Antibody variants against a Pseudomonas DUF2513 domain-containing protein

Target: MYRDKAIAKQILLWMEANTPAFGSQEIVIREGALGANADLPVFSYHMEILVSGGYLTKVKSEVSGFYQLTWKGHDLIPTL

Starting antibody Fv (heavy chain H: and light chain L:, each numbered sequentially): VH: EVQLVESGGGLVQPGGSLRLSCAASEFTLSDYIMSWVRQAPGKGLEWVSVIYIMGITDYADSVKGRFTISRDSSKNTLYLQMNSLRAEDTAVYYCARSYLGNYFDYWGQGTLVTVSS VL: DIQMTQPPSPLFASVGDRVTITCRASQSIYNFLAWYQQKPGKAPKLLIYKASNLQSGVPSRFSGSGSETEFTLTISSLQPDDFATYYCQQDLKAPFTFGQGTKVEIK

The predicted pose of the binder on its target:
Amino acid sequence: MYRDKAIAKQILLWMEANTPAFGSQEIVIREGALGANADLPVFSYHMEILVSGGYLTKVKSEVSGFYQLTWKGHDLIPTL
Amino acid sequence: EVQLVESGGGLVQPGGSLRLSCAASEFTLSDYIMSWVRQAPGKGLEWVSVIYIMGITDYADSVKGRFTISRDSSKNTLYLQMNSLRAEDTAVYYCARSYLGNYFDYWGQGTLVTVSS
Amino acid sequence: DIQMTQPPSPLFASVGDRVTITCRASQSIYNFLAWYQQKPGKAPKLLIYKASNLQSGVPSRFSGSGSETEFTLTISSLQPDDFATYYCQQDLKAPFTFGQGTKVEIK
């Protein structure tokens, strides 16, 4: 699975514009940033490497699947 | 200023085809999410189709399989190919722009499609 | 599909009135709600996005509030230019559905 910087950029841009303080659900991110018909394995891969790279974080809560931009994630956007 | 200009509307028989065009100016069309939204005479607004920045498309169920949204970056133009047209497709068709969401910040003035025997 | 419901049209008002228009979603749409103004023979114009953000160039007498399923567009002091039809629209998930519209007419 190849890293696509354009996909990463769309995810981060969408999250910067749309994610409230409590985070956004993964399905809302996928559908908003890329569309409902986006390839789920490709999307999930990019979410995983954005999290592991420290650009996104999982919001700690009993309801899983919420994500938020980190400081590094905001700083990454203009480089992409 | 941002402009969107639709063309290609007209009178067509049921079962016929039309291709709508939307010429964009003062922005690069492929940097935005683009949609078609229609309005039957005297009725409300209905979303028809979208093409996302990465090229993924989606359609309202009522047009799925009959309509195809596309774009040509070299002409900065959005298209809607409409096949197997029905009377209920009669409407003014708007192209509309979104950025980082699916709310529409700029609209064309629309082009009328009439499907009638 | 997420259904959007607006109160029956028309809504009669006078210049200077505070006008409120409501919109209800059939399920939670968080704050993914936009408001549009449309005048006869014209394309819609975006007023409010994300439930409460005023679009650039829109007069400050327009405001939006609400979240989840209940939303309100408020015109604090109705002007002659504000007699139009107002649509709400959810942009959480396709199909991106609109309310049926609320027409504001002169009393």

All structures and outcomes described here were computed, and no affinity was measured.

1. The first variant made the changes H:Y52H and L:K50Y to the starting design, which served as the first reference. H:Y52, in CDR-H2, lay against target L34 and G35, and L:K50, in CDR-L2, hydrogen-bonded to the backbone of target A17. Carrying both changes, the antibody was predicted to be a much weaker binder. No reliable pose emerged. A smaller, more polar ring may have covered L34 poorly, or tyrosine may have failed to replace the lysine's bond.

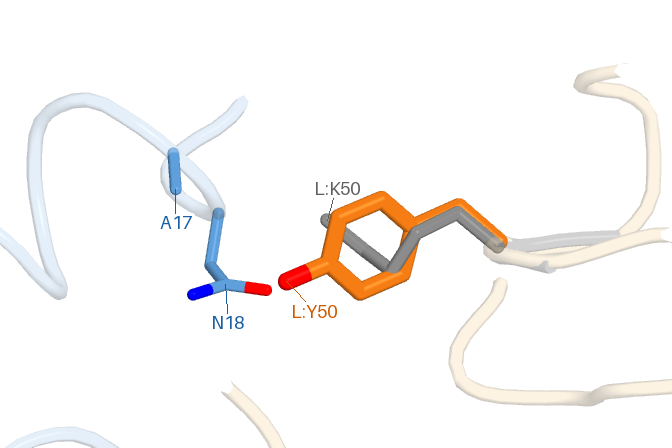
L:K50Y overlaid on the reference pose near target A17 and N18, with the old side chain gray, the new one orange and target residues blue. The close-ups each come from a single predicted structure, whose polar contacts are dashed; the discussion ignores those that don't recur across predictions.

2. L:A94E put an acid in CDR-L3, in place of an alanine that had no steady contact with the target. The predicted advantage went to the reference by a wide margin. The variant could not be placed with confidence, and the contacts offered no explanation.

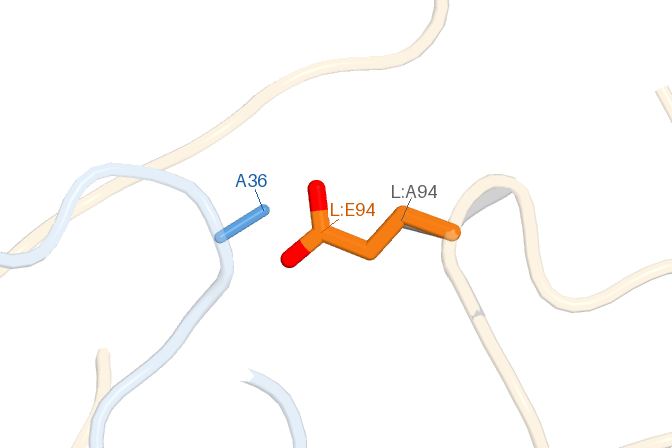
L:A94E overlaid on the reference pose near target A36.

3. L:K93R exchanged one basic residue for another in CDR-L3, where the lysine only grazed E31 on a target helix. The computed outcome was a gain in binding. The arginine formed a salt bridge with E31, probably because its longer reach and broad guanidinium group met the carboxylate more readily. This variant became the reference.

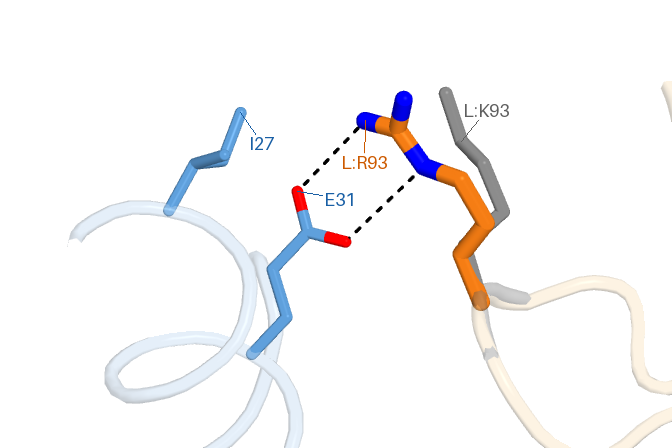
L:K93R with target I27 and E31.

4. H:Y52R was combined with H:Y99T. The first tyrosine rested on target L34 and G35, while the second, in CDR-H3, just brushed target L13. The variant was predicted to fall far short of the reference. Its binding mode was unresolved. A charge against the nonpolar L34 patch was a plausible cost, although the loss of the CDR-H3 ring could also have mattered.

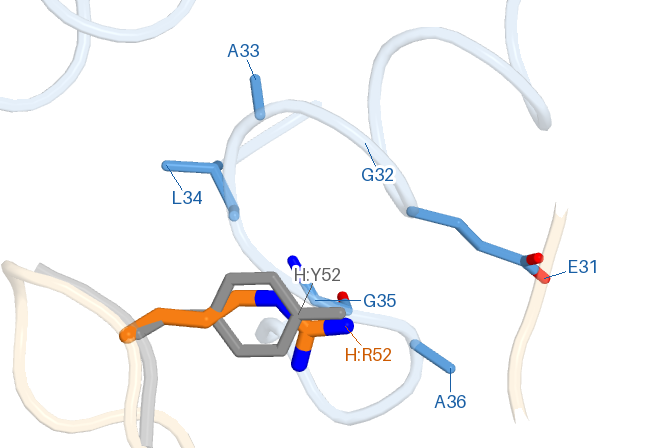
H:Y52R overlaid on the reference pose beside target E31 through A36.

5. The next changes were H:L100W and L:Y30H. H:L100, in CDR-H3, sat against the helical target residues L13 and A17, and its backbone hydrogen-bonded to target N18. L:Y30, in CDR-L1, had only a glancing contact with target Q25. With this pair, the antibody was expected to bind far more weakly. No dependable complex was obtained. Crowding of the helix by tryptophan seemed possible, but could not be separated here from the histidine's effect.

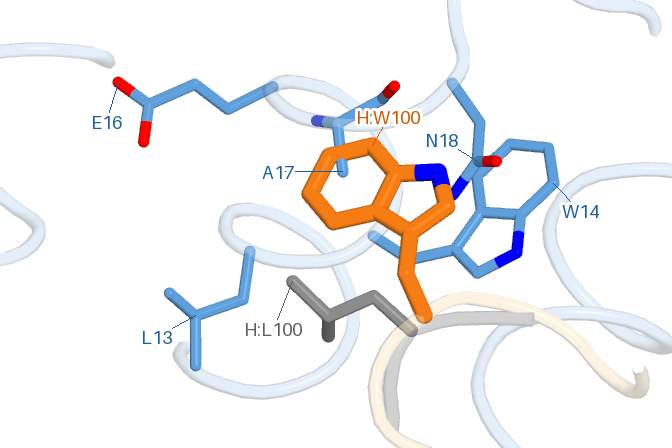
H:L100W overlaid on the reference pose near target L13, W14, E16, A17 and N18.

6. H:L100Y, made alone, replaced the same leucine on target L13 and A17. Predicted binding strongly favored the reference. The variant had no trustworthy pose. A long, rigid ring probably fitted poorly where the leucine had nestled, and may have pulled the loop backbone away from target N18.

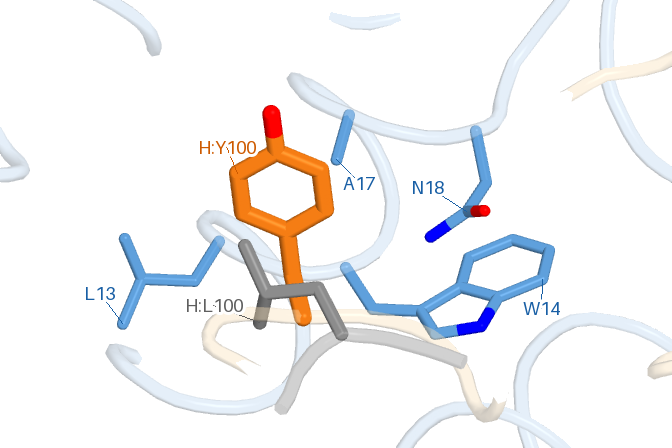
H:L100Y with target L13, W14, A17 and N18.

7. H:I53E and H:M54Y altered neighbors in CDR-H2. Both original residues touched target Q10, and the methionine also reached A6 on the same helix. The modelled result was a large loss of binding. The new contacts could not be established. A partly buried charge at H:53, extra bulk at H:54, or both may have been responsible.

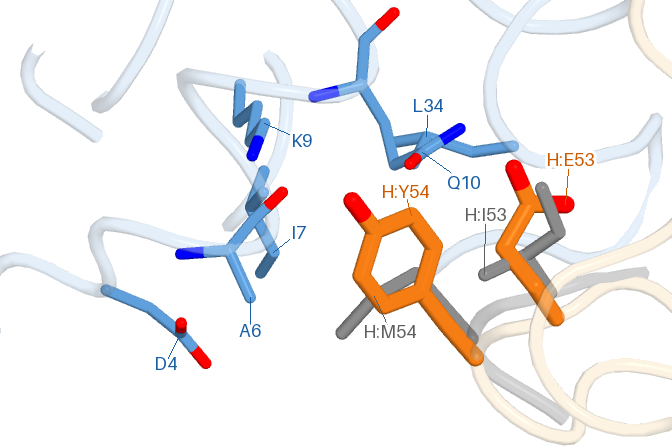
H:I53E and H:M54Y overlaid on the reference pose near target A6, I7, Q10 and L34.

8. H:L100W was then tested by itself, again removing the leucine that met target L13, A17 and N18. The variant was predicted to underperform the reference severely. Once more, no pose was convincing. Tryptophan was therefore enough to account for the result of variant 5, and together with the tyrosine result it suggested that this site had little room for a large aromatic group.

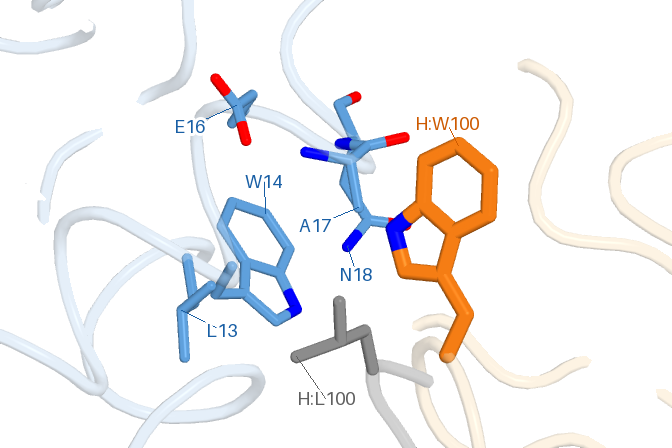
H:L100W overlaid on the reference pose beside target L13, W14, E16, A17 and N18.

9. H:Y52F removed a hydroxyl from the ring on target L34 and G35, and H:I56V shortened a CDR-H2 residue that touched target L34, N37 and A38. So trimmed, the antibody was predicted to be a stronger binder. H:F52 kept the tyrosine's contacts, H:V56 lay against G35, N37 and A38, and H:M54 gained a contact with L34. The smaller side chains may have let the loop settle more snugly around the end of the target helix, though neither change could be credited alone. Both were carried into the new reference.

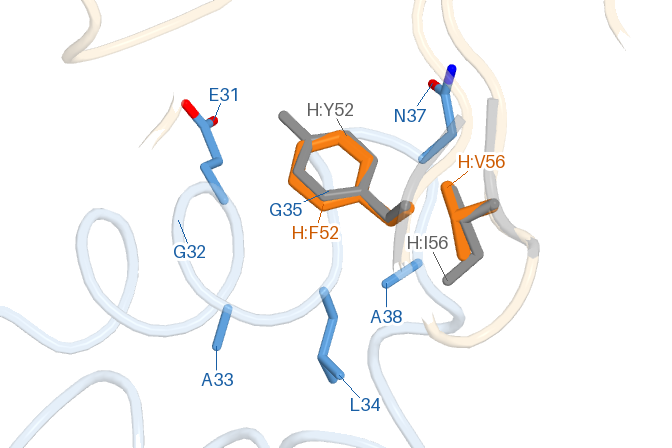
H:Y52F and H:I56V with target E31 through G35, N37 and A38.

10. H:F52Y restored the hydroxyl beside target L34 and G35, while H:M54Y replaced the methionine that now touched target A6, Q10 and L34. In computed binding, the reference held a large advantage. Both tyrosines kept their predecessors' contacts, and H:Y54 even added a hydrogen bond to the backbone of A6. However, H:I53 lost contact with Q10, and H:V56 with G35. The added bulk apparently displaced the neighbors, at a cost that the new bond did not repay.

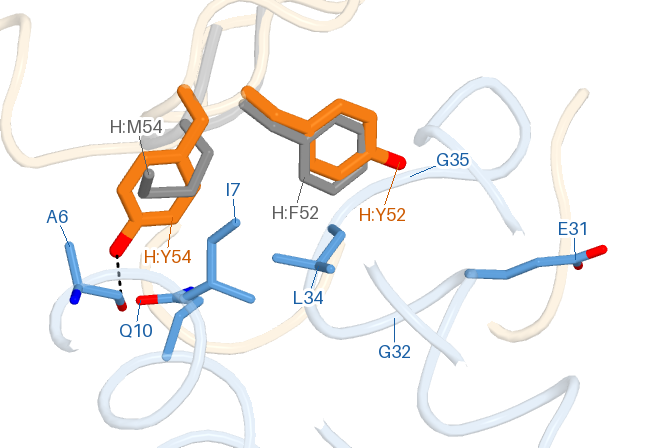
H:M54Y and H:F52Y with target A6, I7, Q10, L34 and G35.

11. This variant combined H:L29I, H:M54L, H:D58N and L:A94E. H:L29, in CDR-H1, and L:A94 had no lasting target contacts. H:M54 touched target A6, Q10 and L34, and H:D58, in CDR-H2, skimmed the target loop at A36 and N37. The predicted outcome was improved binding, and all four changes entered the reference. H:L54 lay against A6, I7 and Q10, H:N58 hydrogen-bonded to N37, and L:E94 rested on A36 and bonded to its backbone. H:I29 stayed out of contact. Elsewhere, H:F52 reached target A33, L:Y30 met target F22, and L:R93 added packing against target E31. L:A94E had been strongly disfavored alone, so its effect seemed to depend on context. Removing the acid at H:58 may have made a new acid beside the same target loop tolerable, but no variant isolated that pairing.

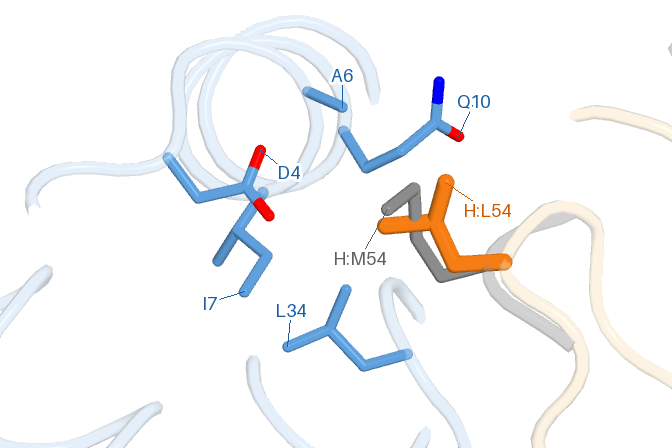
H:M54L with target D4, A6, I7, Q10 and L34.

12. H:N58R and L:K50T replaced two hydrogen-bonding residues, whose partners were target N37 and the backbone of target A17, respectively. The variant was expected to bind much less well than the reference. Its position on the target remained uncertain. Arginine may have been too long for the first bond and threonine too short for the second, with their shares of the loss unknown.

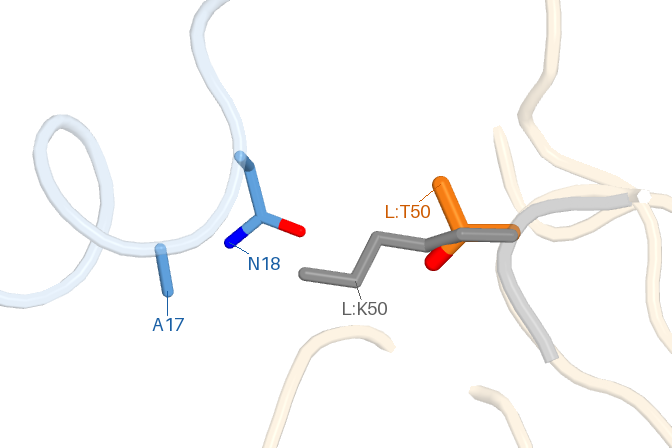
L:K50T overlaid on the reference pose near target A17 and N18.

13. H:L100I, H:N102T, L:F32N and L:R93K were introduced together. H:L100 contacted target L13, A17 and N18, and its CDR-H3 neighbor H:N102 grazed target G32. L:F32, in CDR-L1, leaned on target W14 and N18, and L:R93 paired with target E31. Carrying these changes, the antibody was predicted to be a far weaker binder. H:I100 touched L13, W14 and A17 but lacked the backbone bond to N18, and L:K50 switched its bond from A17 to N18. Neither H:T102 nor L:N32 held a steady contact, and L:K93 scarcely reached E31. Losing the salt bridge probably hurt, as variant 3 implied, and the loss of aromatic packing on W14 may have added to it.

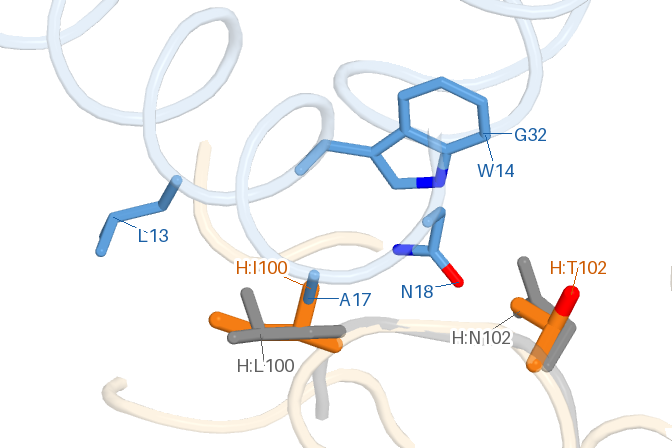
H:L100I and H:N102T with target L13, W14, A17, N18 and G32.

14. The changes were H:L54I, H:L100F, H:N102D and L:Y30M. On the target, H:L54 had touched A6, I7 and Q10, H:L100 had met L13, A17 and N18, H:N102 had brushed G32, and L:Y30 had rested on F22. The prediction gave the reference a wide lead in binding. No credible pose was found. Another aromatic ring at H:100 was a likely liability, given variants 6 and 8, but the other changes could have contributed.

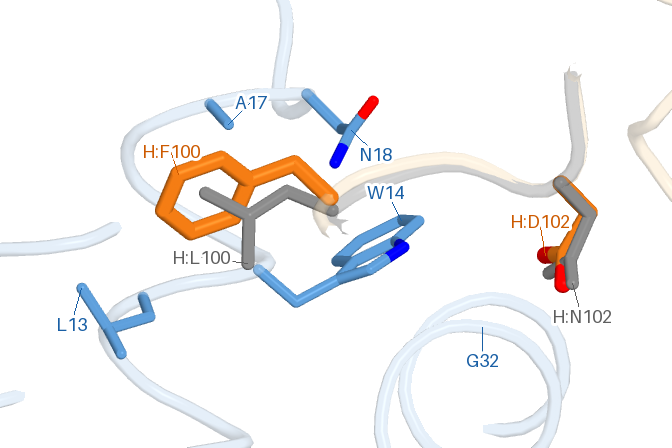
H:L100F and H:N102D overlaid on the reference pose near target L13, W14, A17, N18 and G32.

15. H:F52D, H:L54D, H:L100G and L:Y30F came next. The three heavy-chain residues covered, in order, target A33 through G35, target A6, I7 and Q10, and target L13 and A17. L:Y30 touched target F22. The computed outcome was a steep loss of binding. The model settled on no reliable arrangement. Two acids and a glycine probably removed much of the hydrophobic contact, and the effect of the milder light-chain change could not be judged.

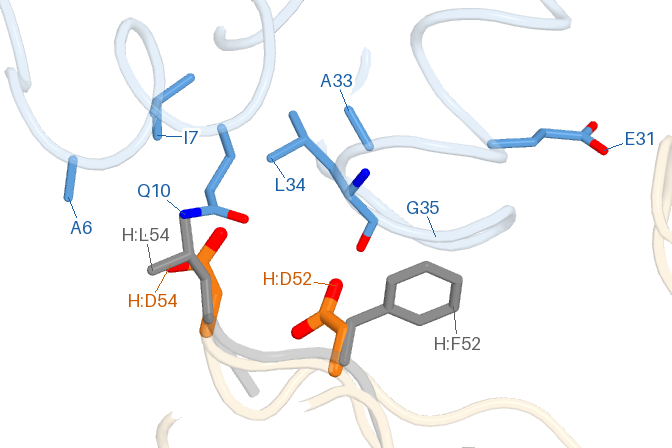
H:F52D and H:L54D overlaid on the reference pose near target A6, I7, Q10, E31, A33, L34 and G35.

16. H:L54Y was made alone, at the leucine lying on target A6, I7 and Q10. The variant was predicted to underperform the reference. The tyrosine touched I7, Q10 and L34 but not A6, and H:I53 lost its contact with Q10, as it had in variant 10. The recurrence suggested that a ring at H:54 pushed its neighbor off the helix.

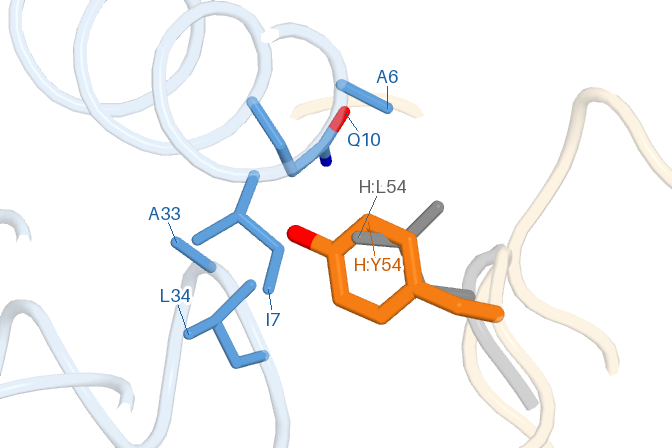
H:L54Y with target A6, I7, Q10, A33 and L34.

17. H:F52Y, H:I53F, H:N58Y and L:Y30W each enlarged a side chain. On the target, H:F52 had covered A33 through G35, H:I53 had touched Q10, H:N58 had bonded to N37, and L:Y30 had met F22. With all four, the antibody was expected to bind much more weakly. Its contacts could not be assigned with confidence. Crowding along CDR-H2 and loss of the asparagine's bond were plausible causes, though no single change could be blamed.

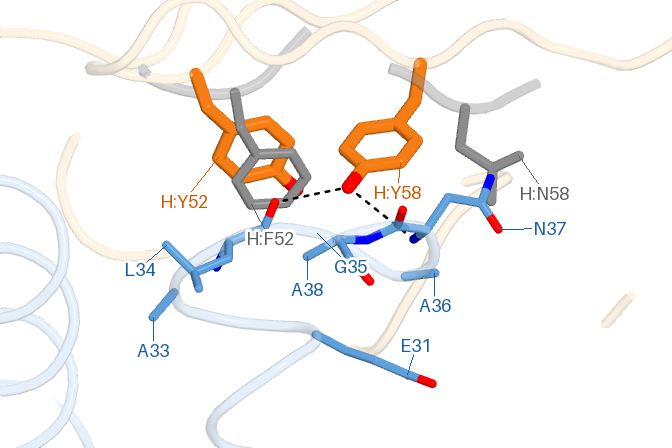
H:F52Y and H:N58Y overlaid on the reference pose near target E31 and A33 through A38.

The best design was variant 11, which carried H:L29I, H:Y52F, H:M54L, H:I56V, H:D58N, L:K93R and L:A94E. Its interface was modelled with confidence, and it was predicted to bind far better than the starting design.

Final sequence: VH: EVQLVESGGGLVQPGGSLRLSCAASEFTISDYIMSWVRQAPGKGLEWVSVIFILGVTNYADSVKGRFTISRDSSKNTLYLQMNSLRAEDTAVYYCARSYLGNYFDYWGQGTLVTVSS VL: DIQMTQPPSPLFASVGDRVTITCRASQSIYNFLAWYQQKPGKAPKLLIYKASNLQSGVPSRFSGSGSETEFTLTISSLQPDDFATYYCQQDLREPFTFGQGTKVEIK

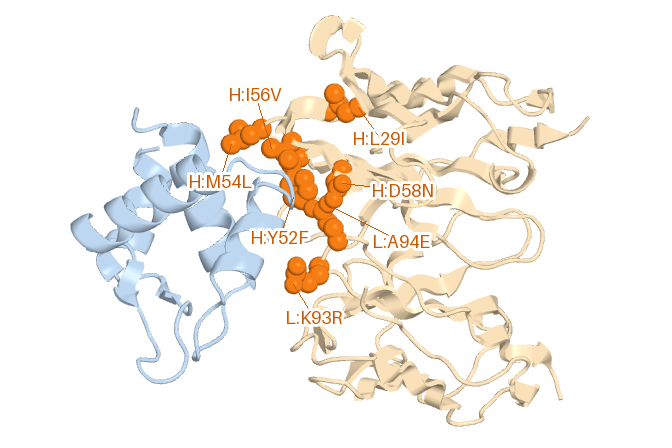
The final complex, with the target pale blue, the antibody pale orange and side chains that differ from the start as orange spheres.

Against this target, the predictions favored closely fitting nonpolar side chains on the helices. These were H:L100 on target L13 and A17, H:I53 and H:L54 along target A6, I7 and Q10, and H:F52 over target A33 through G35, with a compact H:V56 on the adjoining loop. The light chain completed this surface with L:Y30 on target F22, L:F32 on target W14 and L:L92 on target V28.

Among polar contacts, the best supported preference was arginine over lysine at L:93, opposite target E31. The favored design also bonded to target N37 through H:N58 and the H:T57 backbone, to target N18 through the H:L100 backbone, and to the backbones of target A17 and A36 through L:K50 and L:E94.

The predictions most clearly disfavored tyrosine or tryptophan at H:100, tyrosine at H:54, and glutamate at L:94 introduced alone, with H:D58 still present. Charged residues at H:52 through H:54 also fared badly, although they were tested only in combinations.